An antibody Fv against a bacterial helix-turn-helix protein, change by change

The target was a helix-turn-helix protein from Pseudomonadota; the sequence shown may be one domain of it. Proteins of this fold commonly bind DNA.

Target sequence: MLTHRLKEARIRAGLSQERLGILAGIDEATASPRMNQYERGTHAPDFSLACKFAEVLNVPACYFYTVDDELAELTLSWVKLSCADKEKLLAQVKASIT

The site was mostly helical, with short loops around Gly14 to Ser16 and Asn58 to Val59. It mixed greasy side chains (Ala13, Leu15, Leu23, Leu76) with positive ones (Arg10, Arg12, Arg19, Lys80) and a few acids, such as Glu8 and Glu39. The binder was an antibody Fv, a heavy and a light variable domain, numbered sequentially along each chain.

Starting design: VH: QVQLQESGAELVRPGASVKLSCKASGYTATFAVSNWVKQRPGQGLEWIGNIEHVKGFINYNQKFKDKATLTVDKSSNTAYIQLSSPTSEDSAVYYCTRIQNFELYWGQGTTLTVSA VL: DIQLTQSPALMSASPGEKVTMTCSASSSVESVYWYQQKPRSSPKPWIYLSSKLVSGVPARFSGSGSGTSYSLTISSMEAEDAATYYCQQSHGDIRTFGGGTKLELK

In silico complex, binder last:
């Protein structure tokens, strides 16, 4: 997991480390130190926990694993699109790959 | 797109409690954080506090801890600020802001006037 | 609480001039936000995560800094940039504002 993606997503959401951890189901007594470890990279969350962060933050879980900055930002935009707009975007992309 | 609708301008007497509202419309997510910001005429911005909508976490600027009470009504997607014992120093524009889906939305502001 | 000091409180610039204003924190913060406010309008989000432009903000704006020292720069002043700019810290649960920098067109 890319630690800067987790940290930036948390800051953009307006949450402290403790608050994000609690929302993701980490025990209140350990939420702050565990979240700090995940953001510093001394421990990695398993994929199940990363999916809980993704659910809380309303981002696709792949965001945390996306190295390319432009692609990562595109994934954040994806969850904001209506079903119809998603279909239009996919059609435009397919048309561009001739 | 989220739009914030704040309660209309208020004129209150000193000591009369007042409650301002901020309702979100449009696409909304389960997670949100609502902030309240005060601006007196010709003055800067003061952060009052915020409330996280899912677990109800509340944070106050210590200056406003005994003045303001923040609540949220999840069913109506409405955040509230209640001001206790208003004085002329509480006369200001009050903005609500909301962080949702990594977007920061600002309301148009509610003017509160506390008369003598 | 962390105190944010913006400098200068008031400045003027002619069209085309480079403008730099600062936001200093009393202790280290994770990031700052910048807001633009014009008279009779609500503040508009301008820069987030200290350096990233909000969608629609002109490319002549930039943000930089870390720890206790942050800045907003306009590479070439335009008349529409005359406004008051506020920084806001993001650290832990507290979200205080700086006092503002009023930028006037000379």
């Amino acid at each position: 997991m890319l630690t800067h993606r987790l940290k930036e997503a948390r800051i953009r959401a307006g949450l402290s480390q403790e608050r994000l951890g609690i929302l993701a189901g980490i025990d209140e007594a350990t939420a702050s130190p565990r979240m700090n470890q995940y953001e510093r990279g001394t421990h990695a969350p398993d994929f199940s926990l990363a999916c809980k962060f993704a659910e809380v933050l309303n981002v696709p879980a792949c965001y945390f694993y996306t190295v390319d900055d432009e692609l990562a930002e595109l994934t954040l935009s994806w969850v904001k699109l209506s079903c119809a707009d998603k279909e239009k975007l996919l059609a435009q992309v397919k048309a561009s790959i001739t | 797109q989220v739009q914030l609708q704040e309660s209309g301008a208020e004129l209150v007497r000193p000591g009369a409690s007042v409650k301002l509202s901020c309702k979100a419309s449009g696409y909304t997510a389960t997670f949100a954080v609502s902030n309240w910001v005060k601006q007196r005429p010709g003055q800067g911005l003061e952060w009052i506090g915020n409330i996280e909508h899912v677990k109800g976490f509340i944070n106050y600027n210590q200056k406003f801890k005994d003045k303001a009470t923040l609540t949220v009504d999840k069913s109506s997607n409405t955040a509230y600020i209640q001001l206790s014992s208003p004085t002329s120093e509480d006369s200001a524009v009050y903005y609500c802001t909301r962080i949702q889906n990594f977007e920061l939305y600002w309301g148009q502001g509610t003017t509160l006037t506390v008369s003598a | 609480d962390i105190q944010l000091t913006q400098s200068p409180a008031l400045m003027s610039a002619s069209p085309g001039e480079k403008v730099t204003m600062t936001c200093s924190a009393s202790s280290s913060v994770e990031s700052v936000y910048w807001y633009q406010q014009k008279p009779r309008s609500s503040p508009k989000p301008w820069i987030y995560l200290s350096s990233k432009l909000v969608s629609g903000v002109p490319a002549r704006f930039s943000g930089s800094g870390s720890g206790t020292s942050y800045s907003l720069t306009i590479s070439s002043m335009e008349a529409e940039d005359a406004a008051t700019y506020y920084c806001q810290q993001s650290h832990g649960d507290i979200r205080t504002f700086g006092g503002g920098t009023k930028l006037e067109l000379k």

Structures and binding effects alike were a prediction model's plausible estimates, not measurements, and whether any design really binds is unknown. Each variant was built on the best design so far, and replaced it only if predicted to bind better.

The first variant carried histidine in place of heavy Phe57 (CDR-H2) and leucine in place of heavy Phe102 (CDR-H3). Its predicted affinity came out ahead of the starting design, so both mutations were carried forward. Phe57 had packed against target Arg19, Ile22 and Leu23; His57 kept only Arg19. Leu102 held most of the greasy contacts of Phe102, losing Leu57, and its backbone gained a hydrogen bond to Arg12. Leucine is smaller but still greasy, which may be why it suited this patch; the two effects cannot be separated.

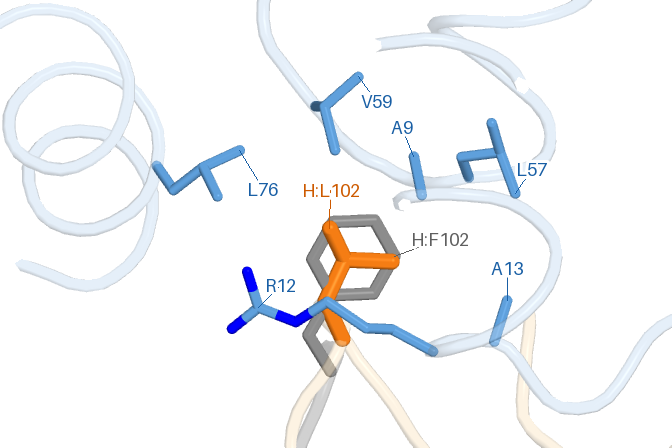
Heavy Phe102 (gray) replaced by leucine (orange), with target Ala9, Arg12, Ala13, Leu57, Val59 and Leu76 in blue. Dashes in these pictures mark polar contacts in a single prediction; a bond that most other predictions lack is treated as absent in the text.

Next came methionine in place of heavy Phe31 (CDR-H1), aspartate in place of light Glu30 (CDR-L1) and glutamate in place of light Arg95 (CDR-L3). For the complex, this was predicted to be a strongly affinity-reducing change. Phe31 had packed on target Leu15, Leu23 and Val56, Glu30 had paired with Arg10, and Arg95 had hydrogen-bonded to the backbone of Gly14. The model could not place the variant reliably, so its new contacts cannot be read. Reversing the charge at 95 may have contributed.

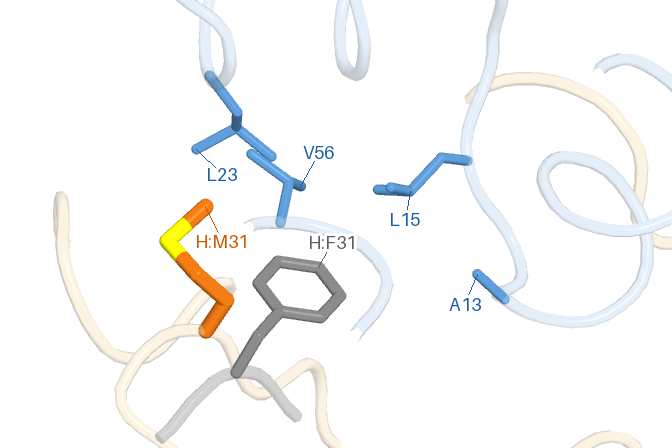
Methionine in place of heavy Phe31, laid onto the earlier design's pose near target Ala13, Leu15, Leu23 and Val56.

Another variant had methionine in place of heavy Tyr27 (CDR-H1), asparagine in place of heavy Glu52 (CDR-H2) and isoleucine in place of light Leu49 (CDR-L2). Against the target, it was predicted to perform far worse than the best design so far. Tyr27 lost its hydrogen bond to Asn58, which methionine's side chain could not replace. Asn52 lost the salt bridge to Arg19, and Ile49 kept Glu8 and Arg12 but not Ile11. Any of the three could have mattered.

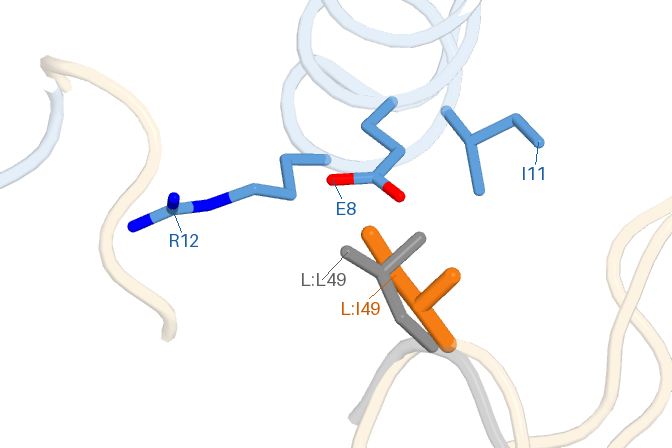
Isoleucine in place of light Leu49, with target Glu8, Ile11 and Arg12.

Then glutamate in place of heavy Leu104 (CDR-H3) was combined with glutamine in place of light His91 (CDR-L3). In the model's estimate, this looked like neither a better nor a worse binder. Neither position held a steady contact with the target, before or after, so there was probably little to gain or lose.

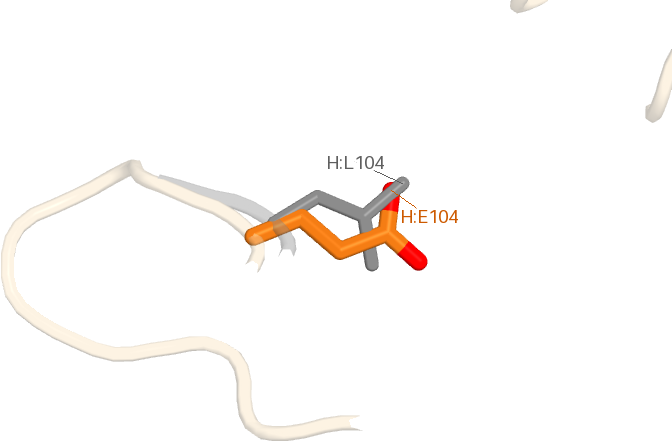
Glutamate in place of heavy Leu104, with no target residue close enough to be drawn.

The same glutamate at heavy 104 was next paired with leucine in place of heavy Lys55 (CDR-H2). The predicted change in binding was essentially none. Leu55 packed on target Leu23, as Lys55 had, which may explain the level result. Heavy Glu52 lost its salt bridge with Arg19, with no visible penalty overall.

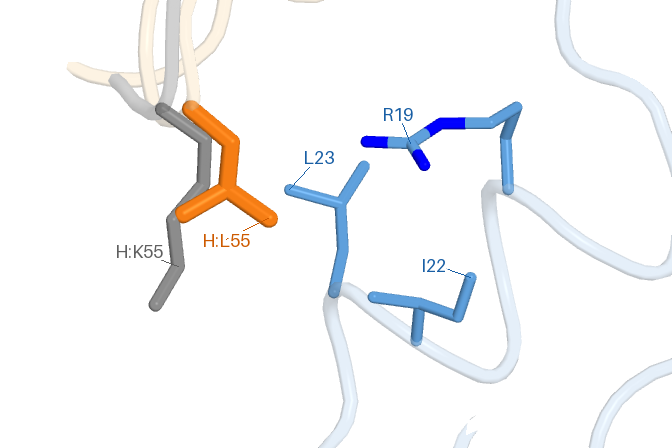
Leucine in place of heavy Lys55, with target Arg19, Ile22 and Leu23.

One variant combined leucine in place of heavy Phe31, phenylalanine in place of heavy Lys55 and glycine in place of light Tyr33 (CDR-L1). Per the model, binding moved sharply downward. Phe31 had spanned target Leu15, Leu23 and Val56, while Tyr33 had only grazed Ile11 and Arg12. No trustworthy placement emerged for the new side chains. Losing the aromatic ring at 31 is one possible cause, but the trio cannot be untangled.

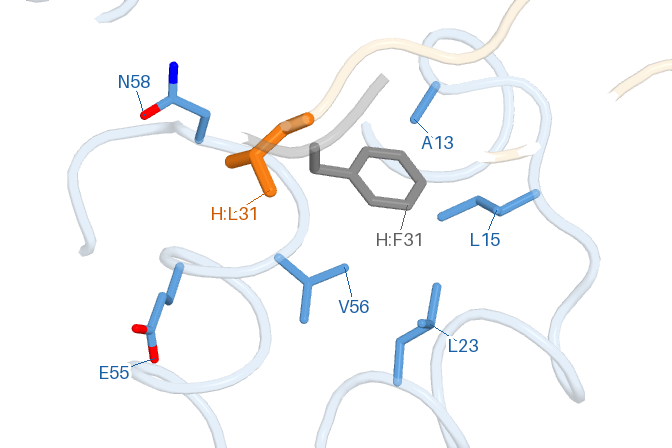
Leucine in place of heavy Phe31, laid onto the earlier design's pose near target Ala13, Leu15, Leu23, Glu55, Val56 and Asn58.

Tyrosine in place of heavy His57 came together with phenylalanine in place of light Ser90 (CDR-L3). The variant's predicted affinity came out about even with the best design so far. Tyr57 kept target Arg19 and added Leu23; Phe90 packed on Ile11 and Gly14, where Ser90 had scarcely reached Ile11. Elsewhere, Phe31 let go of Leu23 and Glu52 lost its salt bridge with Arg19, so gains and losses may have cancelled.

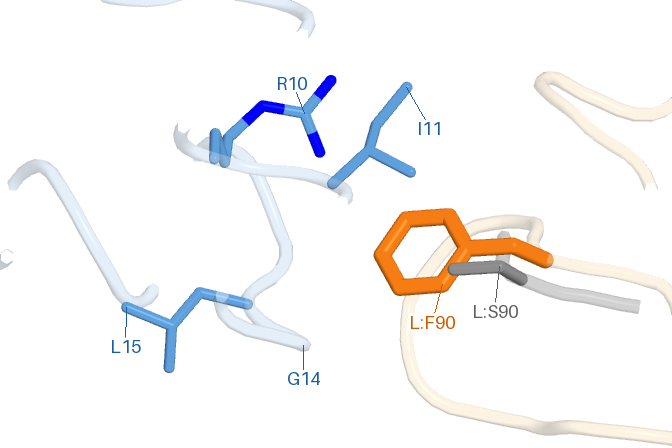
Phenylalanine in place of light Ser90, with target Arg10, Ile11, Gly14 and Leu15.

Three mutations followed together: threonine in place of heavy Tyr27, histidine in place of light Tyr33 and arginine in place of light Leu49. For the binder in complex with the target, this was predicted to be a strongly affinity-reducing change. Leu49 had packed on target Glu8, Ile11 and Arg12, and Tyr27 had bonded to Asn58. The variant's own pose was too uncertain to interpret. Arginine at 49 would bring a positive charge towards Arg12, a plausible problem.

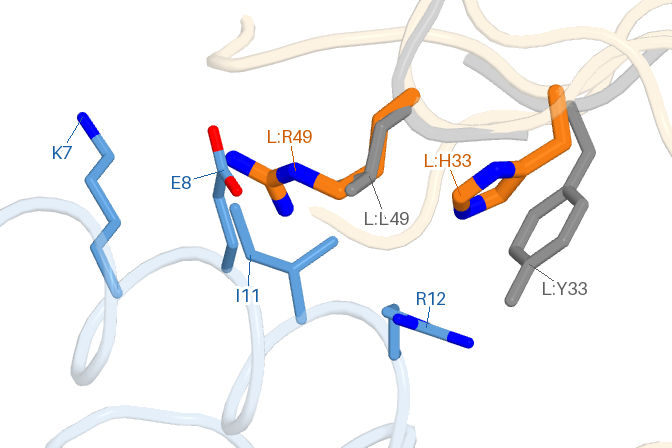
Arginine in place of light Leu49 and histidine in place of light Tyr33, laid onto the earlier design's pose near target Lys7, Glu8, Ile11 and Arg12.

A further variant put leucine in place of heavy Phe31, phenylalanine back in place of heavy Leu102 and alanine in place of light Ser31 (CDR-L1). It was predicted to perform worse than the best design so far. Leu31 held only target Leu15, giving up Leu23 and Val56, probably because it is smaller than phenylalanine. Phe102 kept its greasy neighbors but lost the backbone hydrogen bond to Arg12, and Ala31 hardly met Ile11.

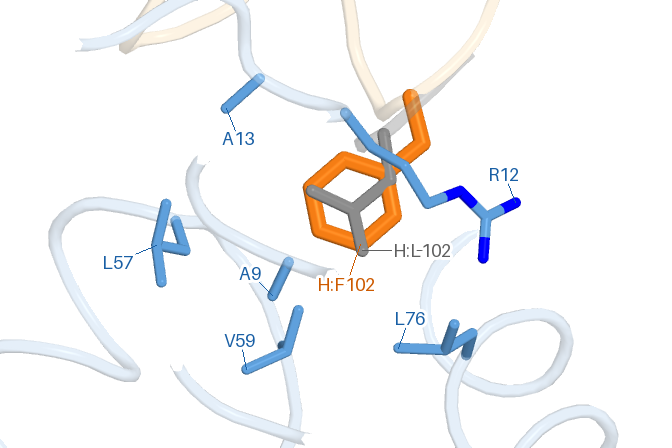
Phenylalanine in place of heavy Leu102, with target Ala9, Arg12, Ala13, Leu57, Val59 and Leu76.

Phenylalanine in place of heavy Leu102 returned with serine in place of light Tyr33 and glutamate in place of light Leu49. The model made this look like a far worse binder. Phe102 now missed target Ala9 and Ala13 as well as the bond to Arg12. Glu49 formed a salt bridge with Arg12 but also sat close to Glu8, where like charges would repel; that may have offset the gain.

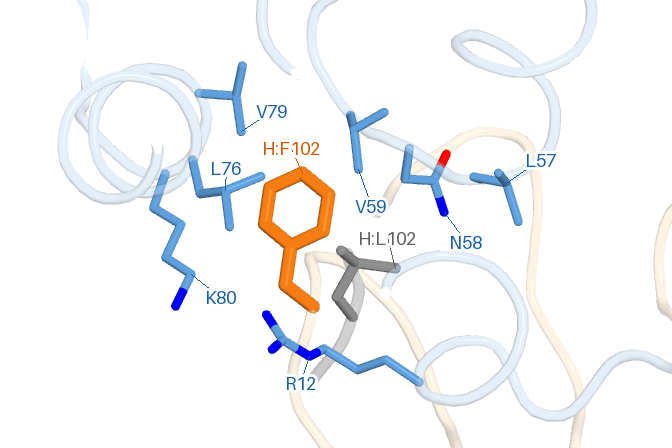
Phenylalanine in place of heavy Leu102 in this combination, with target Arg12, Leu57, Asn58, Val59, Leu76, Val79 and Lys80.

Isoleucine in place of heavy Val33 (CDR-H1) was joined by phenylalanine in place of light Lys52 (CDR-L2). The predicted change in binding was close to none. Ile33 packed on target Gly14 and Leu15, where Val33 had made only slight contact with Ala13 and Leu15. Phe52 grazed Glu8 much as Lys52 had. With weak contacts to start from, little was probably at stake.

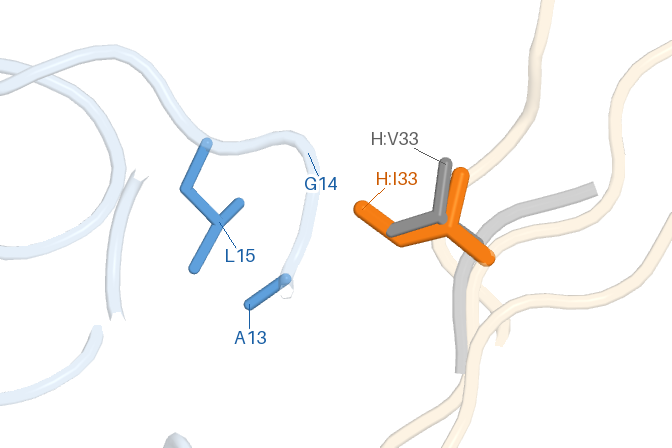
Isoleucine in place of heavy Val33, with target Ala13, Gly14 and Leu15.

On the light chain alone, isoleucine took the place of Glu30 and valine the place of Tyr33. Binding was predicted to move steeply downward. Glu30 had formed a salt bridge with target Arg10 and packed on Ile11, despite lying near the like-charged Glu39. Isoleucine has no charge to offer Arg10, a likely part of the loss, though the modelled pose was too unsure to show what replaced these contacts.

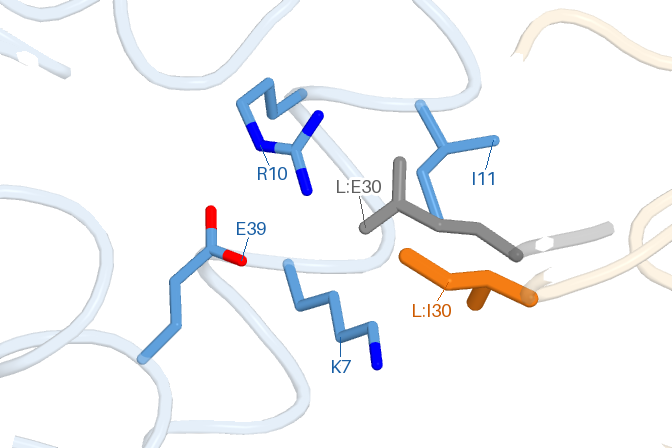
Isoleucine in place of light Glu30, laid onto the earlier design's pose near target Lys7, Arg10, Ile11 and Glu39.

Tryptophan in place of heavy Tyr27, tryptophan in place of heavy Glu103 (CDR-H3) and leucine in place of light Lys52 made up another variant. Its predicted affinity came out far behind. Glu103 had formed salt bridges with target Arg12 and Lys80; uncharged Trp103 could only pack on Lys80. Trp27 lost the bond to Asn58, and Leu52 found no steady contact. The lost charge at 103 is a reasonable suspect, not a proven one.

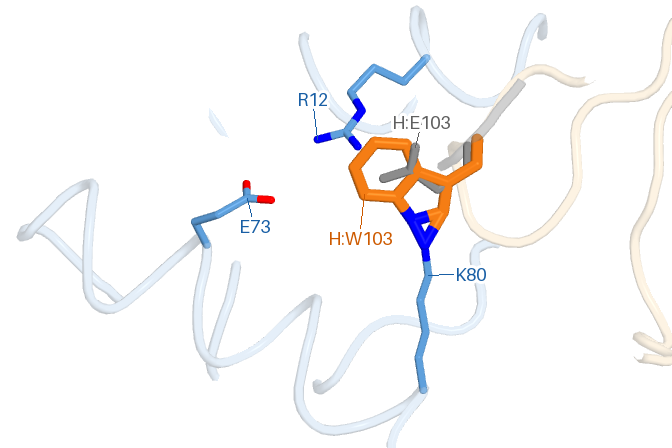
Tryptophan in place of heavy Glu103, with target Arg12, Glu73 and Lys80.

Aspartate in place of heavy Asn101 (CDR-H3), tryptophan in place of heavy Leu102 and tryptophan in place of light Leu49 were then combined. This was predicted to be a strongly affinity-reducing change. Asn101 had hydrogen-bonded to target Asn58 and packed on Lys80, while the two leucines covered greasy patches around Arg12. The replacements had no dependable placement. Two much larger side chains may simply have been hard to fit.

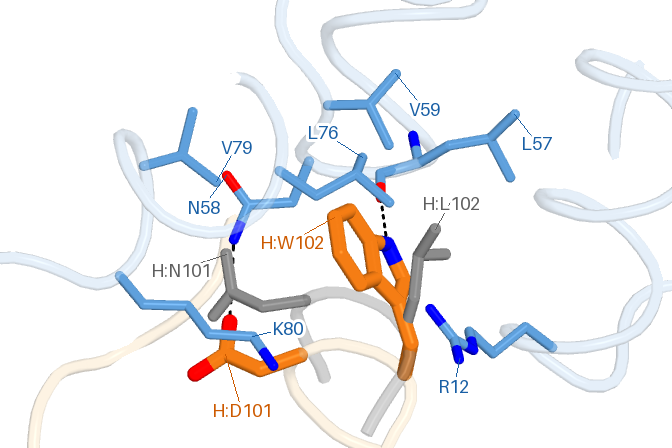
Tryptophan in place of heavy Leu102 and aspartate in place of heavy Asn101, with target Arg12, Leu57, Asn58, Val59, Leu76, Val79 and Lys80.

Threonine in place of heavy Val33 came with arginine in place of light Tyr48, a framework residue. Against the target, the pair was predicted to perform far worse than the best design so far. Tyr48 had packed on target Arg12; arginine there would set two positive charges near each other, a likely source of trouble. The new pose was itself in doubt, and threonine's share is unknown.

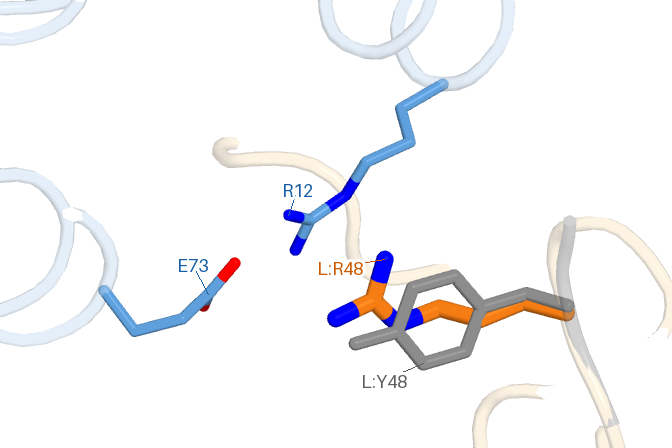
Arginine in place of light Tyr48, laid onto the earlier design's pose near target Arg12 and Glu73.

Leucine in place of heavy Lys55 and glutamate in place of heavy Leu104 reappeared, now with valine in place of light Ser90. The variant looked like a better binder in the model's estimate, and all three mutations were carried forward. Val90 packed on target Ile11, which Ser90 had barely met. The two heavy-chain mutations had come out level without it, so the greasy contact from valine probably made the difference. The salt bridge from Glu52 to Arg19 was again lost.

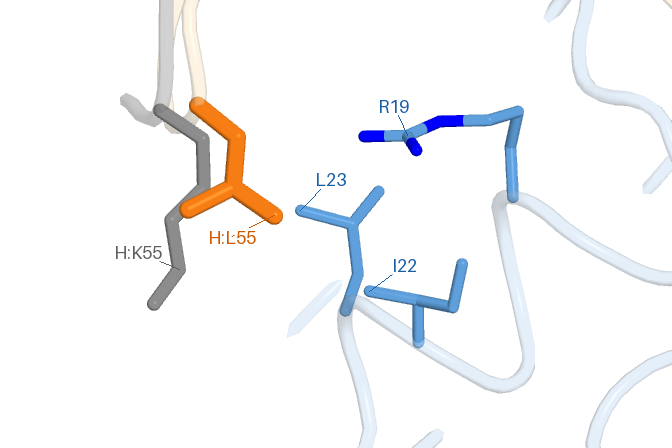
Leucine in place of heavy Lys55 in this combination, with target Arg19, Ile22 and Leu23.

On this new best design, phenylalanine replaced heavy Ile99 (CDR-H3) and leucine replaced light Glu30. The predicted change in binding was a large decrease. Phe99 kept target Ala13 and added Arg12. Leu30 still packed on Ile11 but lost the salt bridge with Arg10, which an uncharged side chain cannot make; that may have outweighed the added contact. Val90 also lost its hold on Ile11.

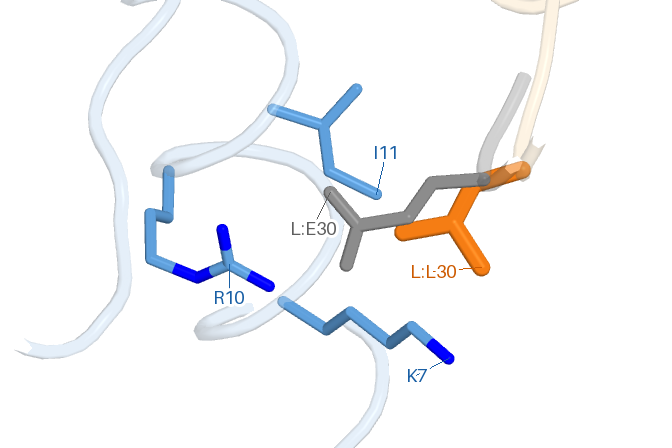
Leucine in place of light Glu30, with target Lys7, Arg10 and Ile11.

Asparagine in place of heavy Tyr27 was paired with phenylalanine in place of heavy Glu52. Per the model, binding moved far downward. Asn27 lost the hydrogen bond to target Asn58 and most of the contact with Lys80, perhaps because it is shorter than tyrosine. Phe52 packed on Leu15 instead of Leu23. New polar contacts to Arg12, Arg19 and Asn58 from neighboring residues did not make up the difference.

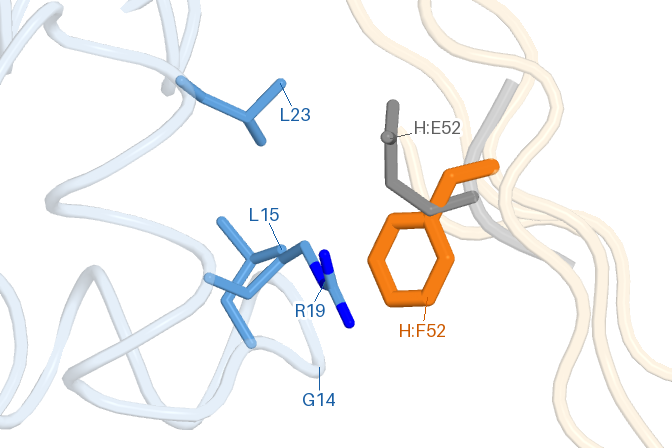
Phenylalanine in place of heavy Glu52, with target Gly14, Leu15, Arg19 and Leu23.

That was the last variant, so the best design overall was the one that brought in Leu55, Glu104 and Val90 on top of His57 and Leu102. It was predicted to bind far better than the starting design.

Final design: VH: QVQLQESGAELVRPGASVKLSCKASGYTATFAVSNWVKQRPGQGLEWIGNIEHVLGHINYNQKFKDKATLTVDKSSNTAYIQLSSPTSEDSAVYYCTRIQNLEEYWGQGTTLTVSA VL: DIQLTQSPALMSASPGEKVTMTCSASSSVESVYWYQQKPRSSPKPWIYLSSKLVSGVPARFSGSGSGTSYSLTISSMEAEDAATYYCQQVHGDIRTFGGGTKLELK

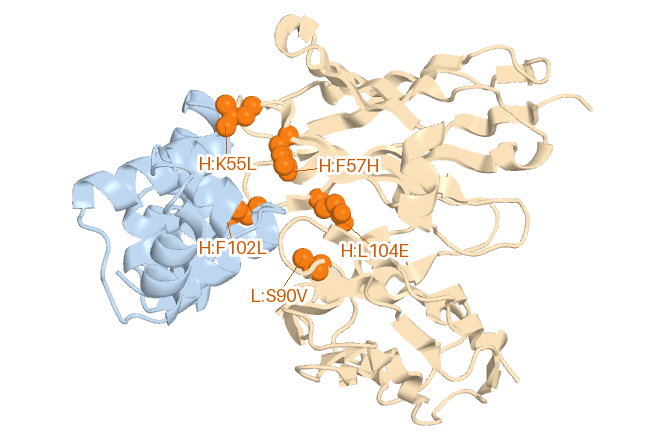
The whole final complex, target pale blue and binder pale orange, with the side chains that differ from the start as orange spheres.

What did this target want from a binder? The predictions favored a greasy center flanked by matched charges. On the heavy chain, Phe31 covered Ala13, Leu15, Leu23 and Val56, and Leu102 covered the patch from Ala9 to Leu76; groups of mutations that swapped either one all lost ground. Tyr27, bonded to Asn58, was part of a large loss every time it changed. On the light chain, the same held for Leu49 over Glu8, Ile11 and Arg12, and for Glu30 facing Arg10, where even aspartate was in a losing group. A small greasy residue at light 90, such as valine, was favored for reaching Ile11.

Acids suited the positive residues, with heavy Glu103 beside Lys80 the clearest case, but not every salt bridge counted: the one from heavy Glu52 to Arg19 disappeared even in the best design. Heavy 104 accepted glutamate, and heavy 55 accepted leucine. The predictions advise against adding positive charge near Arg12, removing the acids at light 30 and heavy 103, or forcing tryptophan into the leucine positions. Most of these mutations were tested only in company, so each lesson is a lead, not a rule.